Designing an antibody against a Chloroflexota cupin

Our target is a cupin domain-containing protein from Chloroflexota: MTPILYPNWKEKVVFSAAGPQPQTLVETDKFKAVLVGLEAGQKIPQHPAPIAVYHFLEGTGWMIVNGERFAVAPGVTVVAPHGAKRGVEAETRIAFLGVHGSSGQ

Our starting antibody Fv is: VH: EVQLQESGPGLVKPSETLSLTCTVSGFSVSDNFISWVRQPPGKGLEWLGVMFSDDDPFYNSVFKSRLTISKDNSKNQVSLKLSSVTAADTAVYYCARLGLATPKLHYWGQGTLVTVSS VL: DIVLTQSPDSLAVSLGERATINCRASESVSIGGLSALHWFQQKPGQPPKLLIYRASNPASGIPDRFSGSGSRTDFTLTISSLQAEDVAVYYCHQSLKPPTTFGGGTKVEIK

Folding the sequences together gives this model.
Amino acid sequence: MTPILYPNWKEKVVFSAAGPQPQTLVETDKFKAVLVGLEAGQKIPQHPAPIAVYHFLEGTGWMIVNGERFAVAPGVTVVAPHGAKRGVEAETRIAFLGVHGSSGQ
Amino acid sequence: EVQLQESGPGLVKPSETLSLTCTVSGFSVSDNFISWVRQPPGKGLEWLGVMFSDDDPFYNSVFKSRLTISKDNSKNQVSLKLSSVTAADTAVYYCARLGLATPKLHYWGQGTLVTVSS
Amino acid sequence: DIVLTQSPDSLAVSLGERATINCRASESVSIGGLSALHWFQQKPGQPPKLLIYRASNPASGIPDRFSGSGSRTDFTLTISSLQAEDVAVYYCHQSLKPPTTFGGGTKVEIK
């Protein structure tokens, strides 16, 4: 496997009026890494998923994990445990890096 | 144009339920947060609770046992009920959109005075 | 809960003089370099009006004499040259976490 370089996340992320458009950086049978853009007012509804790390690159809003709300801004990292319901609500335009585990082998 | 407008009875008897409605125009309550804030005469602002966009209210613990916040997305309204009121609940009640970071997300209704009296 | 403590409770200032209002938070209201601390002005019979957002940014249409500073737990609102129309009660507010609390208010009057 050849190394992959993404020199600028701003060139990879996609913002769409139709809703979040996750951009895959890498996907293996063990984990998936994505860049996600949300326009202001968009949201990712709460849903259960594998353990994940969310690192916020731009904008402000909220991340919800099992009903607990966390304010998010550039530089914030949230870890959502395996099986936890998680969602994102954009106050402004938001961009984040998400890395999540695969659902079992 | 953004507008928040509180409505409801201005007089409530002790032990009864105070009930108010915030009618919103210019943005959708399905996608935005609405807080309720009150101000007793001559006193400061008290945050009561918020209706989050996912129909999940959060209440100030002081009022949680008596407070219900609900919404009706089809009418673009958020409602407040405070049960078992006393004279201490006399206040101007505001609905407000209170943003995390940006001024475009800070709007207040004009407020409505609710008096608790026999 | 994040408690906001304002000082002084009231302040009498001569026209054209500087007014300074402090707000202290019981824990940091900053996250990721953002201070979720705002200032509201309230005149009698009116709802509060946003004056300063994110500690130091004037809202649209706010006169240049209003400025804010501070970070984490200690914040200041300054009126560099008090005008008659600035007679009001001023509140700090944190939006970082619910309950999104207010300070107790500072009443500003003309001396």

Every structure and effect on binding here is computed, so take each as a model's presumably sensible guess and not as a measurement.

We begin with heavy-chain F52V, numbering each chain sequentially. Phe52 sits in CDR-H2, resting against the target's Arg69. Predicted affinity decreases sharply, and the antibody can no longer be placed reliably. Valine is probably too short to replace the broad surface that a ring offers an arginine. The starting design stays as our incumbent, the best so far.

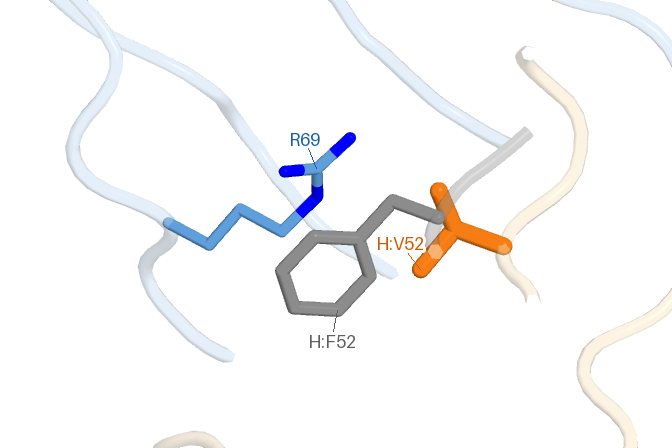
Heavy-chain F52V beside target Arg69, with the old side chain in gray, the new one in orange and the target in blue. Dashes in these pictures mark polar contacts in a single prediction; the description keeps to bonds found in a majority of the models.

Next comes light-chain I31K, in CDR-L1, where isoleucine touches the target's Val76. There is a large decrease in predicted affinity. The model finds no trustworthy arrangement, so we can only infer that a charged side chain suits this hydrophobic contact poorly.

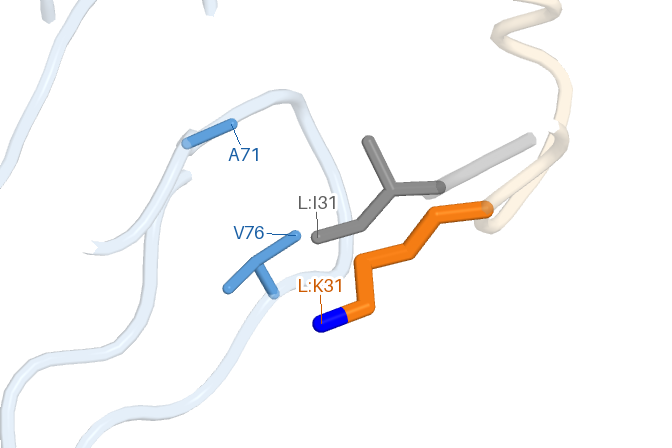
Light-chain I31K, laid onto the earlier design's pose, with target Ala71 and Val76.

Heavy-chain F52Q trades the ring against target Arg69 for a flexible amide. Predicted affinity decreases, and the binding geometry is again uncertain. Glutamine reaches farther than valine, but it too seems a poor substitute for an aromatic face.

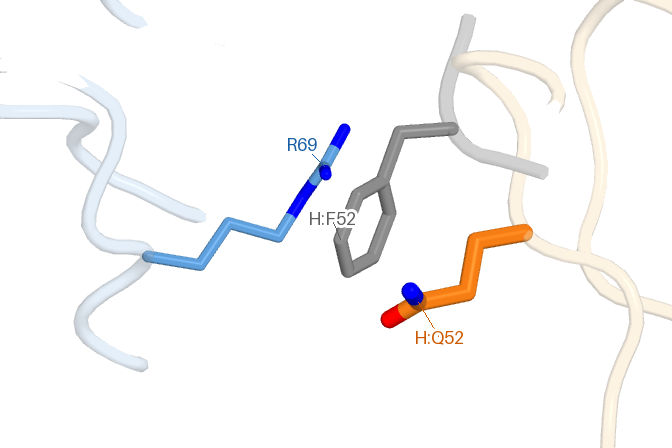
Heavy-chain F52Q with target Arg69.

Now take heavy-chain L100H, in CDR-H3. The leucine lies against target Thr60 and Trp62, while its backbone hydrogen-bonds to target Glu91. This brings a steep decrease in predicted affinity, with no dependable model of the complex. The patch likely prefers an aliphatic side chain to a polar ring.

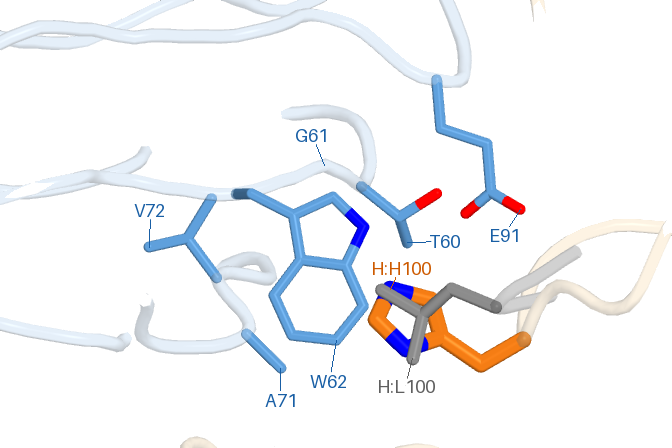
Heavy-chain L100H among target Thr60, Trp62, Ala71 and Glu91.

Still working from the starting design, we combine heavy-chain D31S/L100I/L105S with light-chain G33R. In the heavy chain, Asp31 grazes target Gly41 and Lys43, Leu100 has the contacts we just met, and Leu105 leans on target Glu91. Light-chain Gly33 has no consistent partner. Predicted affinity increases, and this variant becomes the incumbent.

Heavy-chain Ser31 now settles against target Gly41, and heavy-chain Ser105 hydrogen-bonds to target Glu91, a natural pairing of hydroxyl and carboxylate. Heavy-chain Ile100 keeps leucine's contacts and adds target Gly61 and Ala71. Light-chain Arg33 only brushes target Pro74. Elsewhere in the light chain, Ile31 moves from target Val76 to Ala73, Leu34 eases off that alanine, Pro98 meets target Arg69, and Leu96 forms a backbone-to-backbone hydrogen bond with target Ala71. The overall fit seems closer, but we cannot credit any single mutation.

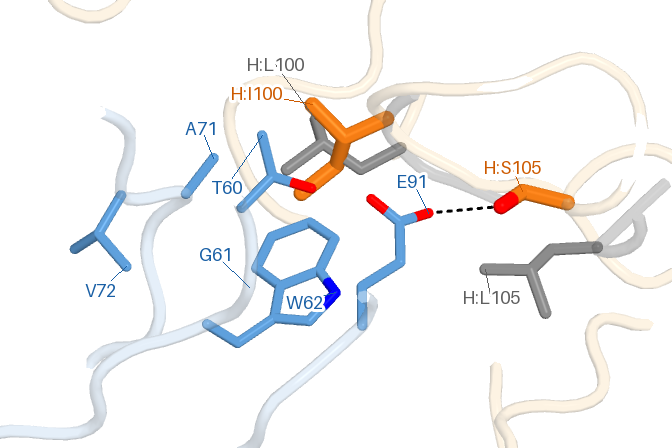
Heavy-chain L100I/L105S with target Thr60, Gly61, Trp62, Ala71 and Glu91.

Light-chain L34S changes the CDR-L1 leucine that now only skims target Ala73. We get an increase in predicted affinity, and carry the serine forward. It makes no consistent contact, so the contacts don't explain the gain. Perhaps it helps to shed hydrophobic bulk that was doing little.

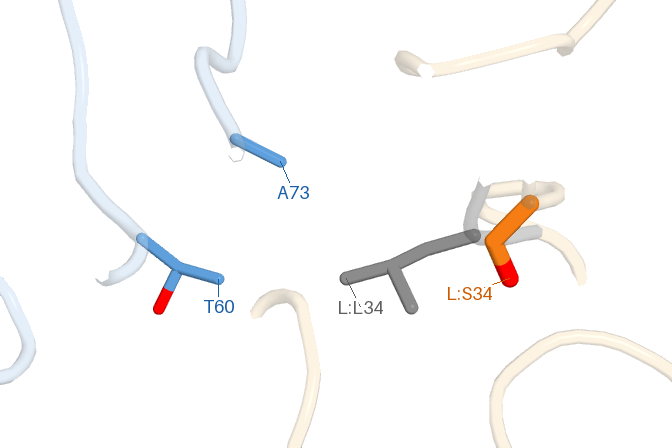
Light-chain L34S with target Thr60 and Ala73.

With light-chain I31V, we shorten a side chain lying along target Ala71, Val72 and Ala73. Predicted affinity is essentially unchanged. Valine covers the same stretch, although light-chain Pro98 loses a contact that it has with target Trp62 in the incumbent. Isoleucine's extra carbon looks dispensable, but the incumbent stays.

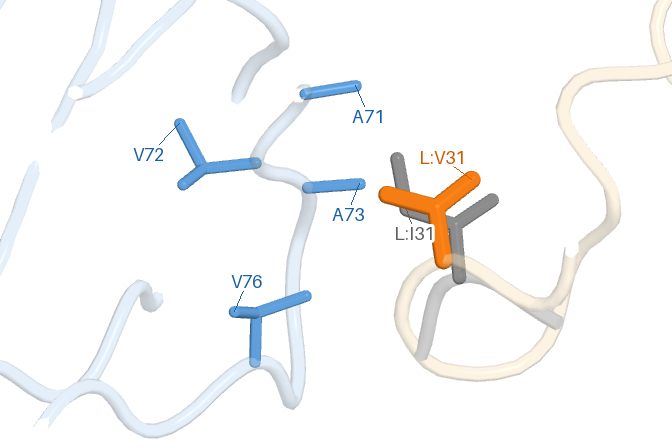
Light-chain I31V with target Ala71, Val72, Ala73 and Val76.

Heavy-chain A101V enlarges a CDR-H3 alanine that sits against target Thr60. Here predicted affinity decreases. Valine touches the same threonine, so no lost contact accounts for this. A branched side chain may simply be awkward at this point in the loop.

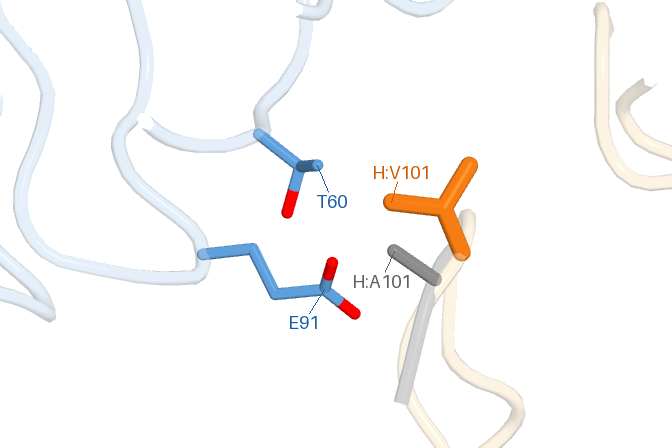
Heavy-chain A101V with target Thr60 and Glu91.

Over in CDR-L3, light-chain T100R replaces a threonine that only just reaches target Trp62. The result is a large decrease in predicted affinity. Arginine makes the same faint contact, but its light-chain neighbors let go: Leu96 loses its hydrogen bond to target Ala71, Lys97 leaves target Phe70, and Pro98 leaves target Trp62. The long, charged side chain probably displaces the loop.

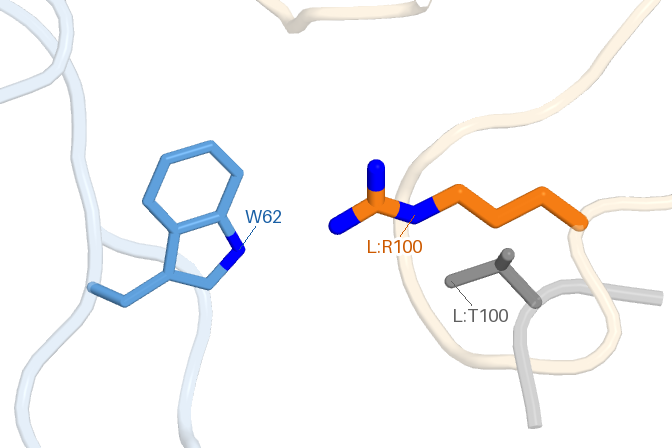
Light-chain T100R with target Trp62.

Heavy-chain F52Y adds a hydroxyl to the ring beside target Arg69. Predicted affinity decreases, so we keep phenylalanine. Tyrosine still meets the arginine, but light-chain Lys97 loses target Phe70, and light-chain Pro98 loses target Trp62 and Arg69. Being aromatic is apparently not enough, and the hydroxyl may disturb how CDR-L3 sits nearby.

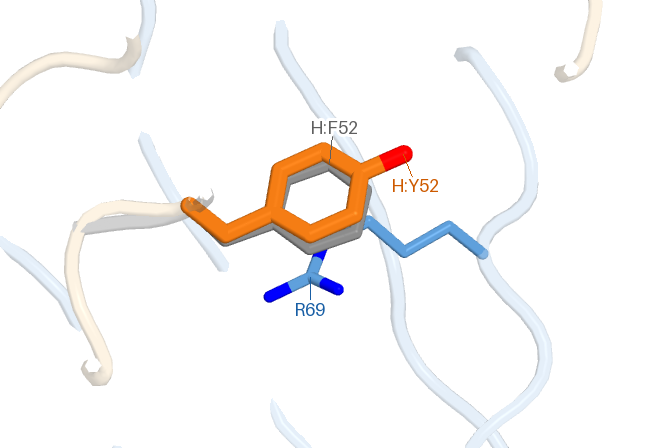
Heavy-chain F52Y with target Arg69.

Consider heavy-chain F33S/G99A/I100L/A101L. Phe33, in CDR-H1, contacts target Trp62 and Glu89, and Gly99 grazes target Glu91. Ile100 fills the patch around target Trp62, and Ala101 touches target Thr60. Together these mutations decrease predicted affinity, and none is kept.

Heavy-chain Ser33 has no lasting contact and heavy-chain Leu100 misses target Ala71, while the other two enlarged residues find no new partners. Heavy-chain Ser30 gains a backbone hydrogen bond to target Lys43, and light-chain Ile31 regains target Val76. The lost packing may outweigh those gains, though we cannot separate the mutations' effects.

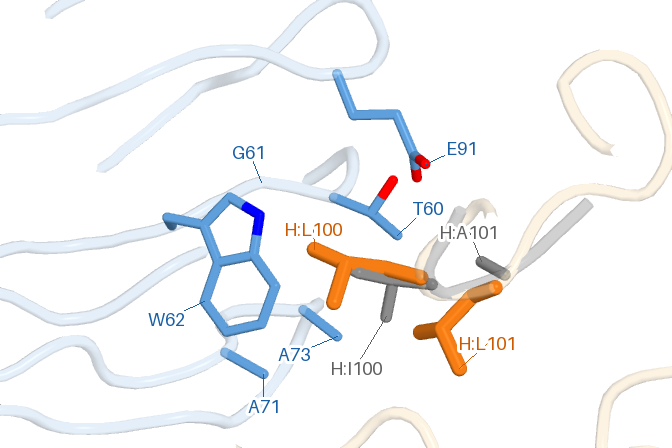
Heavy-chain I100L/A101L with target Thr60, Trp62, Ala71 and Glu91.

Heavy-chain F33K, on its own, replaces the ring against target Trp62 and Glu89. Predicted affinity increases, giving us a new incumbent. Lysine keeps the tryptophan contact, heavy-chain Phe52 picks up target Glu89, and the backbone of heavy-chain Ser30 bonds to target Lys43. You might expect a salt bridge from the new lysine to that glutamate, but none appears. More likely, removing the ring lets the surrounding loops settle.

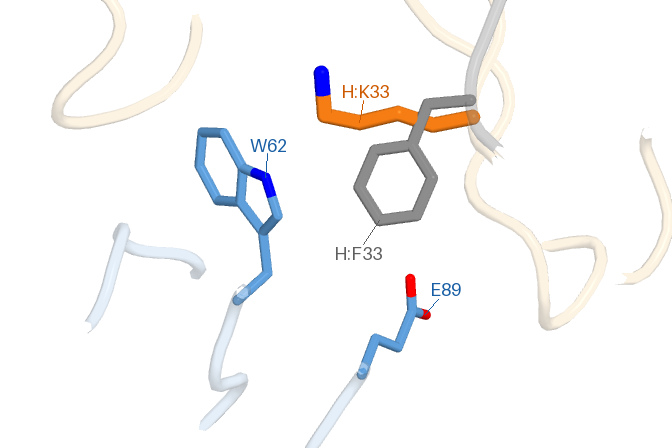
Heavy-chain F33K with target Trp62 and Glu89.

Light-chain I31V returns on this background, where the isoleucine still spans target Ala71, Val72 and Ala73. Predicted affinity holds about level, and the incumbent remains. Valine preserves those contacts, suggesting that either branched hydrophobic residue serves.

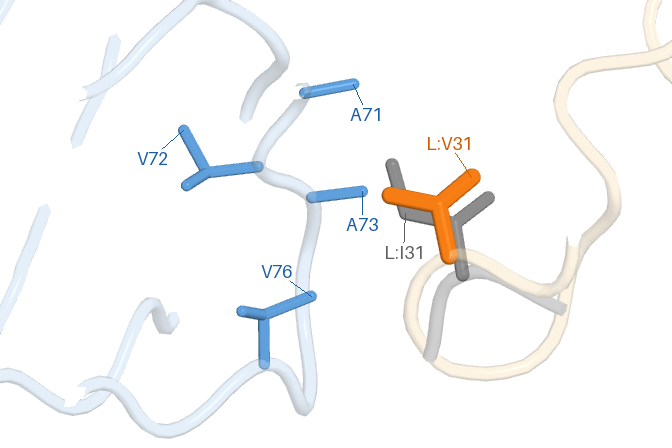
Light-chain I31V beside target Ala71, Val72, Ala73 and Val76.

Heavy-chain F58Y alters a CDR-H2 residue with no regular partner on the target. We see no real change in predicted affinity, and phenylalanine stays. Tyrosine finds no partner either, presumably because its hydroxyl is out of reach.

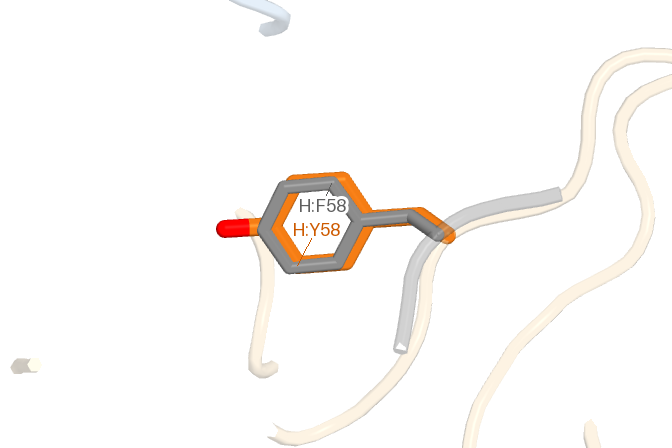
Heavy-chain F58Y, with no target residue near enough to draw.

Now heavy-chain S31L/D56S comes together with light-chain I31V/G32P. Heavy-chain Ser31 rests on target Gly41, and heavy-chain Asp56 forms a salt bridge with target Arg69. Light-chain Ile31 covers target Ala71 through Ala73, while light-chain Gly32 skims target Pro74, Gly75 and Val76. Predicted affinity decreases greatly, and we set the variant aside.

No convincing complex emerges. Valine alone was tolerated, so suspicion falls on the lost salt bridge, the bulkier leucine, or a proline stiffening a flexible position. This variant cannot tell us which.

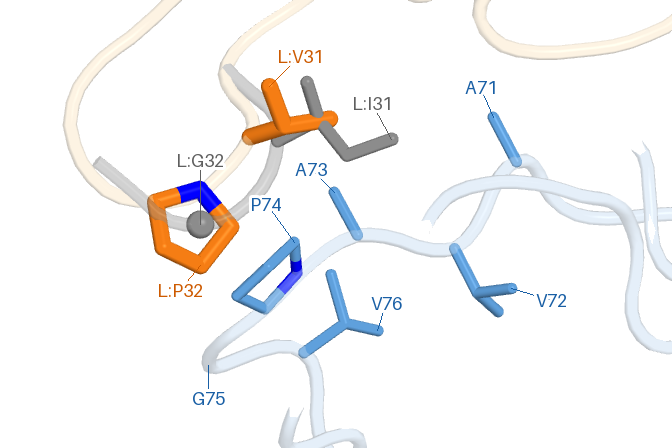
Light-chain I31V/G32P along target Ala71 through Val76.

Heavy-chain K33P puts proline in place of the lysine lying against target Trp62. An increase in predicted affinity makes this the incumbent. Proline itself only brushes target Trp62 and Glu89, but that glutamate gains a backbone hydrogen bond from heavy-chain Ser53 and packing from heavy-chain Asp54. Meanwhile, heavy-chain Phe52 leaves the glutamate and light-chain Pro98 leaves the tryptophan. A compact, rigid residue here may make room for the CDR-H2 backbone to engage.

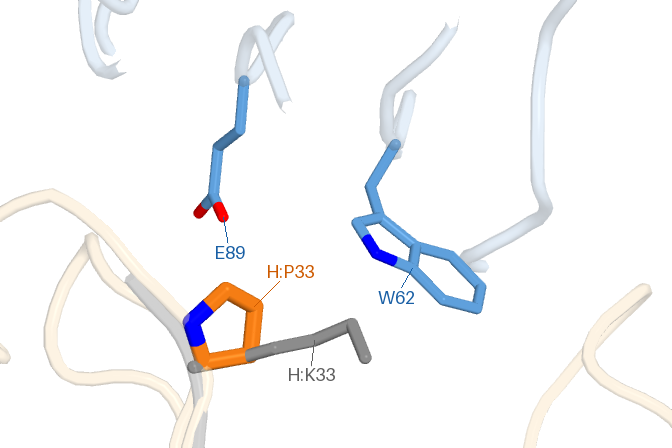
Heavy-chain K33P with target Trp62 and Glu89.

That is our best design, carrying heavy-chain D31S/F33P/L100I/L105S and light-chain G33R/L34S. Its predicted affinity is far above the starting design's, and its interface is modelled with confidence. Its sequence is: VH: EVQLQESGPGLVKPSETLSLTCTVSGFSVSSNPISWVRQPPGKGLEWLGVMFSDDDPFYNSVFKSRLTISKDNSKNQVSLKLSSVTAADTAVYYCARLGIATPKSHYWGQGTLVTVSS VL: DIVLTQSPDSLAVSLGERATINCRASESVSIGRSSALHWFQQKPGQPPKLLIYRASNPASGIPDRFSGSGSRTDFTLTISSLQAEDVAVYYCHQSLKPPTTFGGGTKVEIK

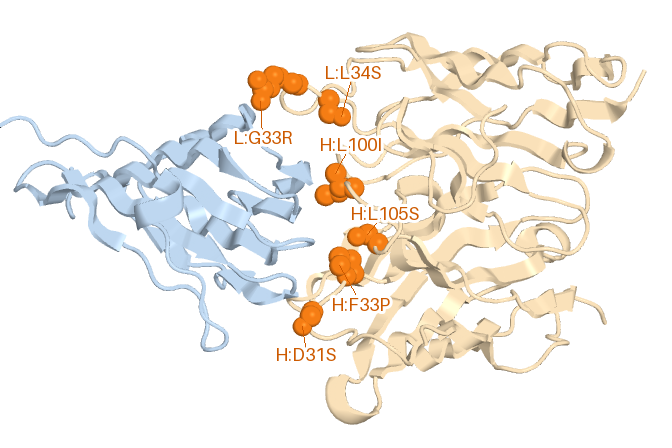
The final complex, with the target pale blue, the antibody pale orange and the side chains that differ from the start as orange spheres.

So what does this target want? The predictions favor an aliphatic residue at heavy-chain 100, here isoleucine, against target Thr60, Gly61, Trp62 and Ala71, followed by a small alanine, with both backbones bonding to target Glu91. In CDR-H2 they favor Phe52 against target Trp62 and Arg69. In the final model, heavy-chain Asp54 and Asp56 pair with that arginine's charge, and heavy-chain Ser53 hydrogen-bonds to target Glu89. Proline fares best at heavy-chain 33, while the serines at heavy-chain 31 and 105 are supported only as part of a group.

On the light chain, the predictions favor isoleucine or valine at 31, serine over leucine at 34, and an undisturbed Leu96 to Pro98 stretch along target Arg69 to Ala71. They argue against lysine at light-chain 31, arginine at light-chain 100, histidine at heavy-chain 100, extra bulk at heavy-chain 101, and every replacement tried for heavy-chain Phe52, even tyrosine.